The target is an HNH endonuclease from Nostoc, possibly a single domain of it.

Target sequence: MNRYYTAIAQRANHRCEYCQAPELIFNFRFEVEHIIPLFRQGENDEANLALACRSCNLRKGTRISGIVPGLNTEVSFFHPRQDKWSEHFQVDSQSGKIMGITSSGKVTIEYLEMNSASQVAARQLWIRLGLFP

Starting antibody Fv, with the heavy and light chains each numbered sequentially: VH: EVQLQESGPSLVKPSQTLSLTCSVTGDSISESIVSWIRKFPGNKLEYMGYILYTGKKSYHPSLKSRISITRDTSKNQYYLQLNSVTTEDTATYYCARGLFEYWGQGTSVTVSS VL: DIVLTQSPATLSVTPGDSVSLSCRASQSVDALAHWYQQKSHESPRLLIKYGNARNSGIPSRFSGSGSGTDFTLSINSVETEDFGMYFCQQLKGLNFTFGGGTKLEIK

This is the structural model for those sequences.
């Protein structure tokens, strides 16, 4: 367990800061990840840390940006410390999909694969149980 | 490592109340979800209900009139109470954490005169 | 309510065989199906979540597929520790119904 876990998880209200998945549903704790990886000269401090579910953390890897679909423009991923989630994403409560409403949101959804069939199914259940959003 | 252990009487008489405890070690239950599930003779599994970290509960419709799920976060325990039992309530009872993610060891209960 | 029918009821195989277990729902449950393994005198172990997502720590020889009404659990090259009961569960209905199970046994 990362030594920052308790503080970062509390700050994140025990939710993945990318896809908003509630940690309490999972048998394992979520991960503390470096928003800008140390490999890319990121700082090891709270301003560069986020709580992420295993799926988002794995899919993000060492990436910090991606190519906007249909354009050749590179755009940074959503930044949990600098951006507001509601300004980049919207939940479709009927489908369980997370919709990107900015280029950054759309790129983040695509590269982190936040709308896989299993994730959409899980969110449909969570919405029905009052656990998501 | 988180562990769940169910405990309670192995024999209950018809018309009595079945009371079971799910003891959790290795993590706090204050931010957890627990479900109760039972397995009848013949390998039939039945979901019974759950309790959320907020205290909100949901019960299987067939059990609603006689089931109660509660918790005590200071003891790190969940409780199942099933009223007015019959021989049809003979089963192995499990608690499971995280919306069925991890199951306890189970405890066998026989309802018999 | 949603009924899950598992087939076959018993499947006898030799270690090394590859097998598929079927779970059919009486109405669509989208991708909201789980698969469990339960060996004798053990608690159920969650194998597959939401149709196809392998649970943490589950060997890659286990895989899930399907959506709607038809779901399949596949085990590539069955190992001796894989024998036991397998259950499916639907999570679309609020009663979270389980299937009747498939017994995987040594031939």
């Amino acid at each position: 367990m990362n030594r920052y876990y308790t503080a970062i998880a509390q700050r994140a209200n025990h939710r993945c800061e990318y896809c908003q998945a509630p940690e309490l549903i999972f048998n394992f704790r979520f991960e503390v990840e470096h928003i800008i990886p140390l490999f890319r000269q990121g700082e090891n401090d709270e301003a560069n840390l986020a709580l992420a579910c295993r799926s988002c953390n794995l899919r993000k890897g060492t990436r910090i940006s991606g190519i906007v679909p249909g354009l050749n423009t590179e755009v940074s991923f959503f930044h949990p410390r600098q951006d507001k989630w509601s300004e980049h994403f919207q939940v479709d409560s009927q489908s369980g999909k997370i919709m990107g409403i900015t280029s950054s949101g759309k790129v983040t959804i695509e590269y982190l694969e936040m709308n896989s069939a299993s994730q959409v199914a899980a969110r449909q259940l969570w919405i029905r149980l009052g656990l998501f959003p | 490592e988180v562990q769940l252990q169910e405990s309670g009487p192995s024999l209950v008489k018809p018309s009595q109340t079945l009371s079971l405890t799910c003891s959790v070690t290795g993590d706090s239950i204050s931010e957890s979800i627990v479900s109760w599930i039972r397995k009848f003779p013949g390998n039939k599994l039945e979901y019974m209900g759950y309790i959320l970290y907020t205290g909100k509960k949901s019960y299987h419709p067939s059990l609603k009139s006689r089931i109660s799920i509660t918790r005590d976060t200071s003891k790190n325990q969940y409780y199942l109470q099933l009223n007015s039992v019959t021989t049809e309530d003979t089963a192995t009872y499990y608690c499971a954490r995280g919306l069925f993610e991890y199951w306890g060891q189970g405890t066998s209960v026989t309802v018999s005169s | 309510d949603i009924v899950l029918t598992q087939s076959p009821a018993t499947l006898s195989v030799t270690p090394g065989d590859s097998v598929s277990l079927s779970c059919r729902a009486s109405q669509s449950v989208d991708a909201l199906a789980h698969w469990y393994q339960q060996k004798s005198h053990e608690s159920p172990r969650l194998l597959i979540k939401y149709g196809n997502a392998r649970n943490s720590g589950i060997p890659s020889r286990f895989s899930g597929s399907g959506s709607g009404t038809d779901f399949t659990l596949s085990i590539n090259s069955v190992e001796t520790e894989d024998f036991g009961m397998y259950f499916c569960q639907q999570l679309k209905g609020l009663n979270f119904t389980f299937g009747g199970g498939t017994k995987l046994e040594i031939k």

Every structure and outcome here is a computed prediction, untested by experiment.

## Step 1: heavy 27, light 50 and 93

Do heavy D27L, light Y50H and light G93R make a better or a worse predicted binder? A far worse one, so the starting design remains the baseline.

Originally, heavy Asp27 forms a salt bridge with target Arg29, light Tyr50 rests against target Ser118, Ala121 and Ala122, and light Gly93 grazes target Arg128. The variant cannot be placed reliably on the target, so its contacts are unknown and no single edit can be blamed.

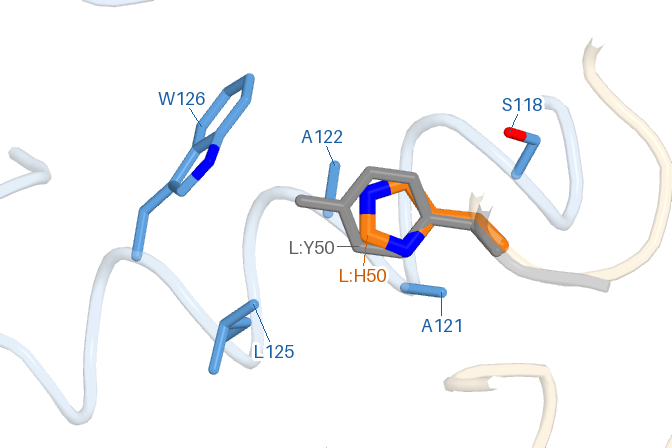
Light Y50H near target Ser118, Ala121 and Ala122, with the old side chain gray, the new one orange and target residues blue. The close-ups each come from a single predicted structure, whose polar contacts are dashed; some don't hold up in repeat predictions, and the text doesn't count them.

## Step 2: light 92

Is light K92F expected to enhance or reduce affinity? It is expected to enhance it, and the variant becomes the baseline.

Like the lysine, light Phe92 hydrogen-bonds to target Arg128 through the backbone, but it also packs against that residue. An aromatic ring probably suits an arginine neighbor better than another positive charge does. The gain comes despite light Ser56 losing its packing against target Phe28.

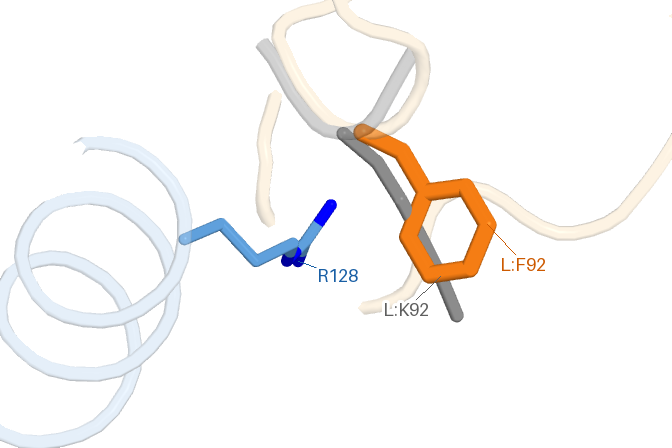
Light K92F beside target Arg128.

## Step 3: heavy 32, light 29 and 95

True or false: a variant with heavy S32G, light V29I and light N95P would outperform the baseline in predicted binding? False, it would underperform, and the edits are dropped.

Heavy Ser32 only brushes target Leu24, whereas glycine forms a backbone-to-backbone hydrogen bond with it. However, heavy Asp27 loses its salt bridge. Neither light position holds a steady target contact before or after, so any harm from them is presumably indirect.

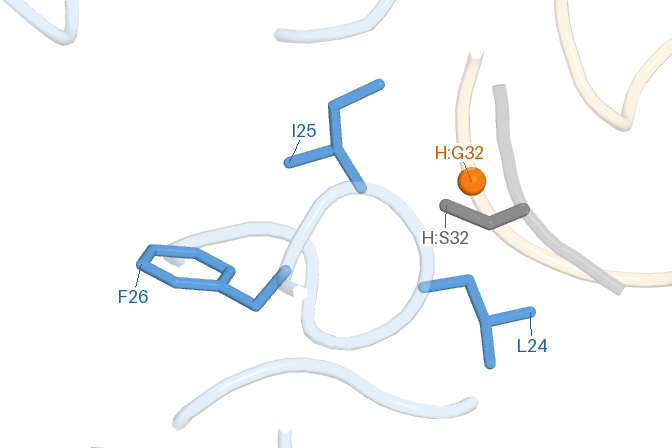
Heavy S32G with target Leu24, Ile25 and Phe26.

## Step 4: heavy 31 and 33, light 94

After heavy E31A, heavy I33N and light L94I, is the target predicted to be bound more or less avidly? Less avidly, it seems, so the baseline stands.

Both heavy positions just skim the area around target Leu24, before and after. Light Leu94 packs against target Leu129, but isoleucine keeps no steady contact. Light Leu91 and Phe92 also lose their packing on target Leu125 and Arg128, suggesting that the light chain's third binding loop loosens.

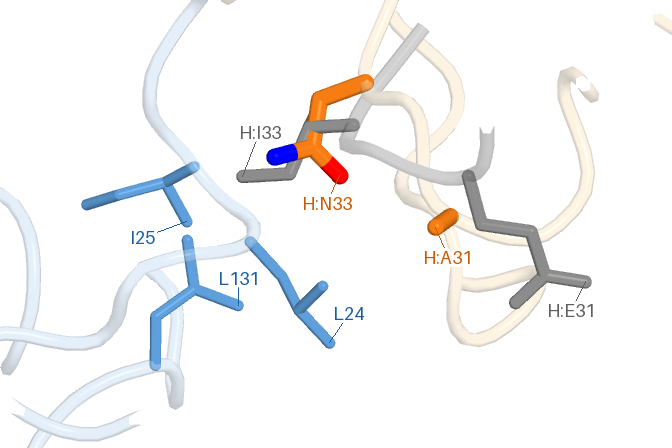
Heavy I33N and E31A near target Leu24, Ile25 and Leu131.

## Step 5: heavy 98 and 99

Would heavy G98N with heavy L99F give a better or a worse binder in the model? A much worse one, and neither edit is kept.

Heavy Gly98 hardly reaches target Ile25, while asparagine packs against it and hydrogen-bonds to target Asn27 and the backbone of Ile25 and Phe26. Heavy Leu99 covers target Ile25, Leu125 and Leu129, but phenylalanine lies against Leu129 and Leu131. Heavy Asp27 loses its salt bridge, and heavy Leu52 its packing on target Leu131. Enlarging two neighbors at once may crowd the site.

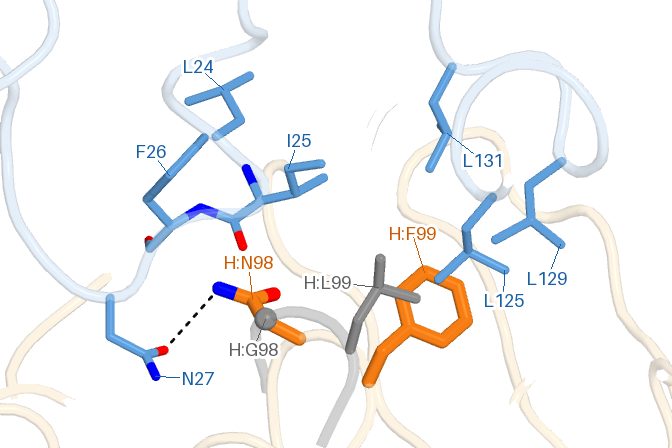
Heavy G98N and L99F among target Ile25, Phe26, Asn27, Leu129 and Leu131.

## Step 6: heavy 31, light 93

Are heavy E31R and light G93D expected to raise or lower affinity? They are expected to raise it, and both enter the baseline.

Heavy Glu31 merely grazes target Leu24. Arginine packs against it and hydrogen-bonds to the backbone of target Glu23, Phe26 and Phe28, as its long reach and several donors allow. Heavy Ser32 gains hydrogen bonds to target Leu24, Ile25 and Asn27. These gains apparently outweigh the lost heavy Asp27 salt bridge and the like charge of nearby target Arg29. Light 93 has no steady contact either way, though its share cannot be separated.

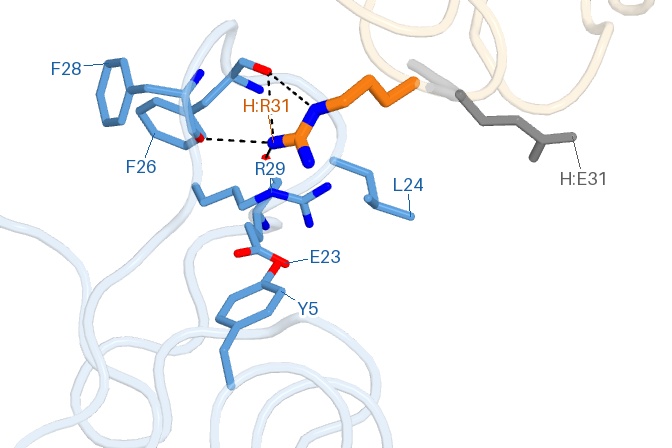
Heavy E31R with target Glu23, Leu24, Phe26, Phe28 and Arg29.

## Step 7: heavy 33

True or false: heavy I33E would beat the baseline in modelled binding? False, it would fall short, and isoleucine stays.

Heavy Ile33 packs against target Ile25, whereas glutamate lies against Leu24. Heavy Arg31 moves toward target His14, giving up Leu24 and its bonds to Glu23 and Phe26. A charged side chain is probably a poor match for this greasy patch.

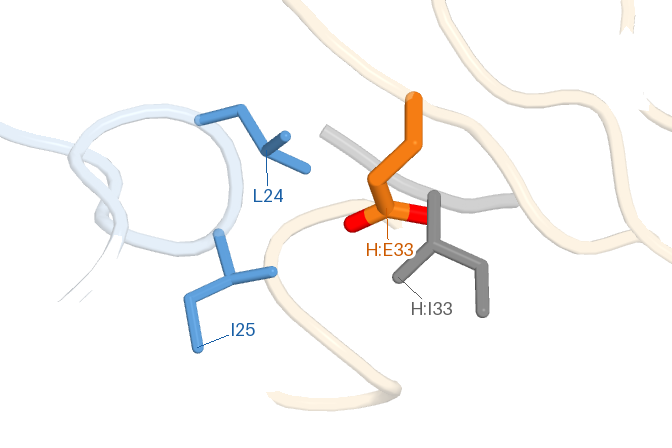
Heavy I33E beside target Leu24 and Ile25.

## Step 8: light 94

With light L94I alone, is predicted binding more or less avid? Less avid, apparently, so leucine is retained.

Light Leu94 faintly touches target Leu125, Arg128 and Leu129, while isoleucine again makes no steady contact. The pose shifts, restoring the heavy Asp27 salt bridge but pulling heavy Arg31 from target Glu23, Leu24 and Phe26. Branching closer to the backbone may fit this loop less well.

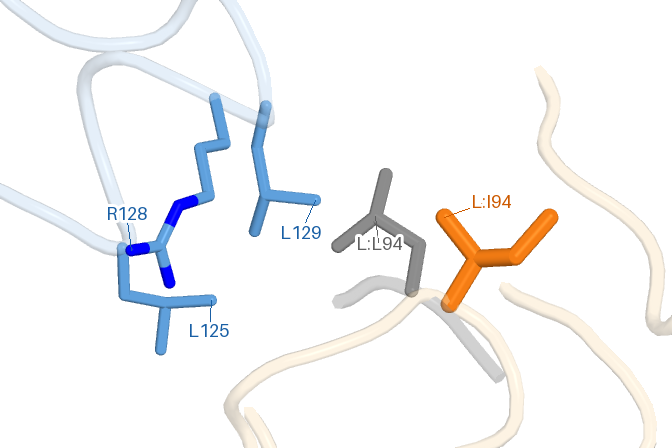
Light L94I near target Leu125, Arg128 and Leu129.

## Step 9: light 50

Does light Y50F turn this into a better or a worse predicted binder? Neither; it stays comparable, and the baseline keeps tyrosine.

Phenylalanine preserves the packing against target Ser118, Ala121 and Ala122, and adds Leu125. The ring seems to do the work on this helix face, with the hydroxyl dispensable.

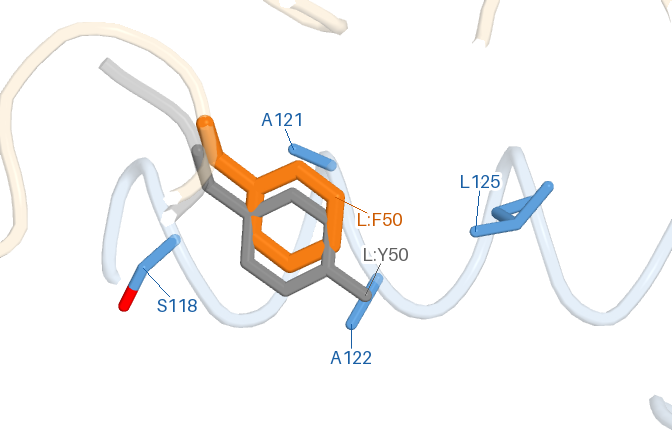
Light Y50F against target Ser118, Ala121, Ala122 and Leu125.

## Step 10: heavy 31 and 98

Is the pairing of heavy R31F and G98H expected to enhance or reduce affinity? It is expected to reduce it, and both are set aside.

Heavy Phe31 still packs against target Leu24, but its ring cannot donate arginine's hydrogen bonds, and heavy Ser32 loses its own. Where glycine made only glancing contact, heavy His98 presses on target Ile25, Phe26 and Asn27 and hydrogen-bonds to Asn27. Either the lost bonds or the added bulk could be responsible.

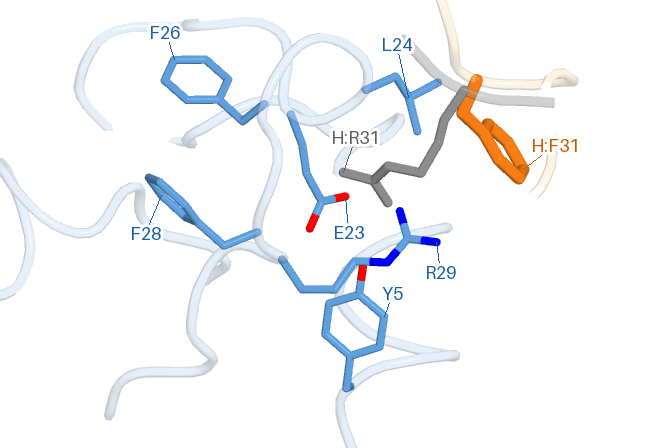
Heavy R31F with target Glu23, Leu24, Phe26 and Phe28.

## Step 11: heavy 99

True or false: heavy L99G would outdo the baseline in computed binding? False, it would trail far behind, and the edit is discarded.

Heavy Leu99 packs against target Leu125 and Leu129, while glycine scarcely reaches Ile25. Heavy Arg31 also loses its bonds to the target backbone. Removing the side chain likely leaves a hydrophobic gap, which the returning heavy Asp27 salt bridge cannot offset.

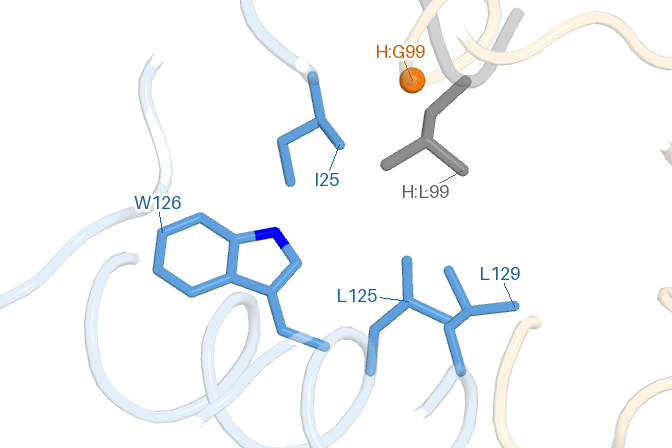
Heavy L99G facing target Ile25, Leu125 and Leu129.

## Step 12: light 30 and 31

After light D30G and A31R, does the modelled binder hold on more or less avidly? Apparently neither; binding looks unchanged, and the baseline stays.

Light 30 loses a faint contact with target Gln124, and light 31 swaps a brush with target Ala121 for packing against Ala117. The pose shifts: heavy Arg31 leaves target Glu23, Leu24 and Phe26, while the heavy Asp27 salt bridge returns. Gains and losses may simply cancel.

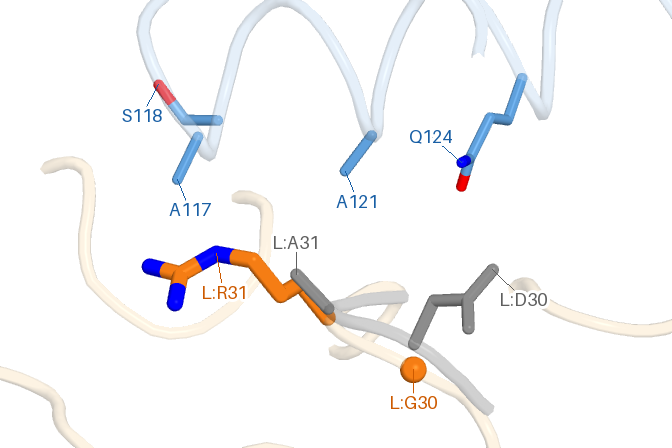
Light A31R and D30G near target Ala117, Ala121 and Gln124.

## Step 13: heavy 32 and 99, light 53

Do heavy S32G, heavy L99F and light A53D yield a better or a worse predicted binder? A better one, which becomes the baseline.

Heavy Gly32 keeps the backbone bond to target Leu24 but loses serine's bonds to Ile25 and Asn27. Heavy Phe99 retains leucine's packing on target Leu125 and Leu129 and adds Ile25. Light Asp53 packs against target Ser118, which alanine only skimmed, and light Leu94 settles against target Arg128.

No edit can take sole credit. Both heavy edits appeared earlier in losing combinations, so context seems to matter: this time phenylalanine has glycine beside it at heavy 98, which may leave it room.

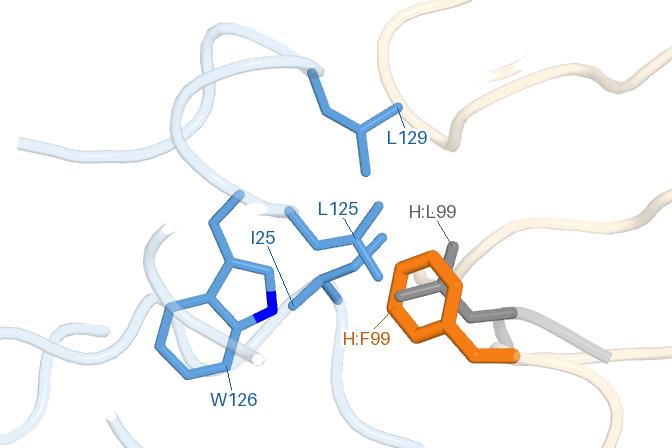
Heavy L99F among target Ile25, Leu125, Trp126 and Leu129.

## Step 14: light 32

Is light L32I expected to strengthen or weaken binding? It is expected to do neither, and leucine stays.

Light Leu32 packs against target Ala121, whereas isoleucine just brushes Ala121, Gln124, Leu125 and Arg128. Heavy Phe99 gains packing on target Trp126 while light Phe96 loses it on Leu125, plausibly an even trade.

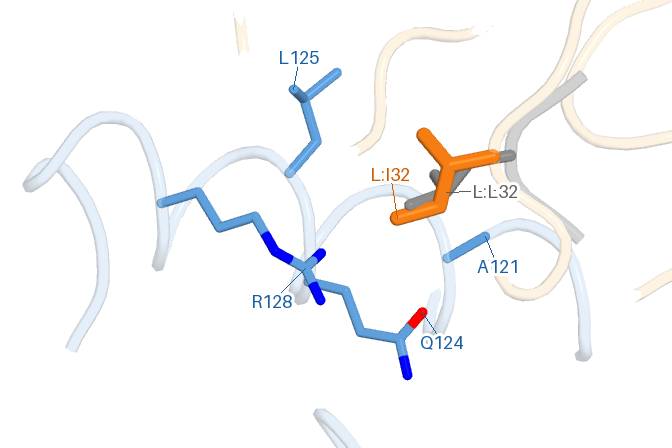
Light L32I near target Ala121, Gln124, Leu125 and Arg128.

## What the predictions favor

The best design comes from step 13 and carries heavy E31R, S32G and L99F with light A53D, K92F and G93D. It is predicted to bind far better than the start, with a confidently modelled interface.

Final sequence: VH: EVQLQESGPSLVKPSQTLSLTCSVTGDSISRGIVSWIRKFPGNKLEYMGYILYTGKKSYHPSLKSRISITRDTSKNQYYLQLNSVTTEDTATYYCARGFFEYWGQGTSVTVSS VL: DIVLTQSPATLSVTPGDSVSLSCRASQSVDALAHWYQQKSHESPRLLIKYGNDRNSGIPSRFSGSGSGTDFTLSINSVETEDFGMYFCQQLFDLNFTFGGGTKLEIK

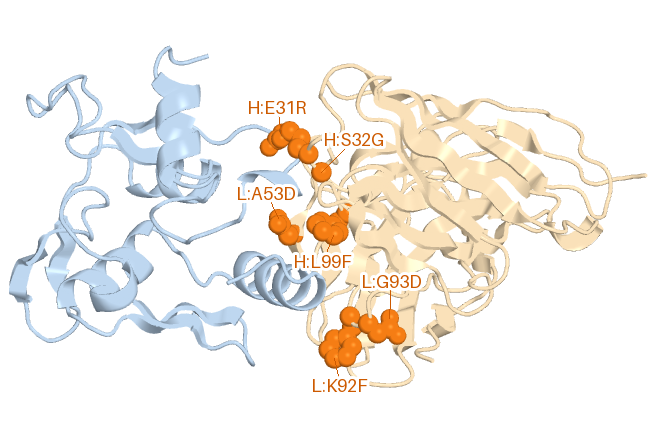
The whole final complex, with the target pale blue, the binder pale orange and side chains that differ from the start as orange spheres.

The predictions favor covering the target's hydrophobic patch of Leu24, Ile25, Leu125, Leu129 and Leu131. Heavy 99 needs a large nonpolar side chain, supported by heavy Ile33, Tyr50, Leu52 and Tyr53 and light Leu91, Leu94 and Phe96. An aromatic ring suits light 92 against target Arg128, and either tyrosine or phenylalanine suits light 50 against target Ser118, Ala121 and Ala122.

The target's backbone at Glu23, Phe26 and Phe28 appears to welcome a long hydrogen-bond donor such as heavy Arg31, while the heavy Asp27 salt bridge seems expendable. The predictions argue against glycine at heavy 99, glutamate at heavy 33 and isoleucine at light 94. Larger residues at heavy 98 also look risky, though they are only tried alongside other edits.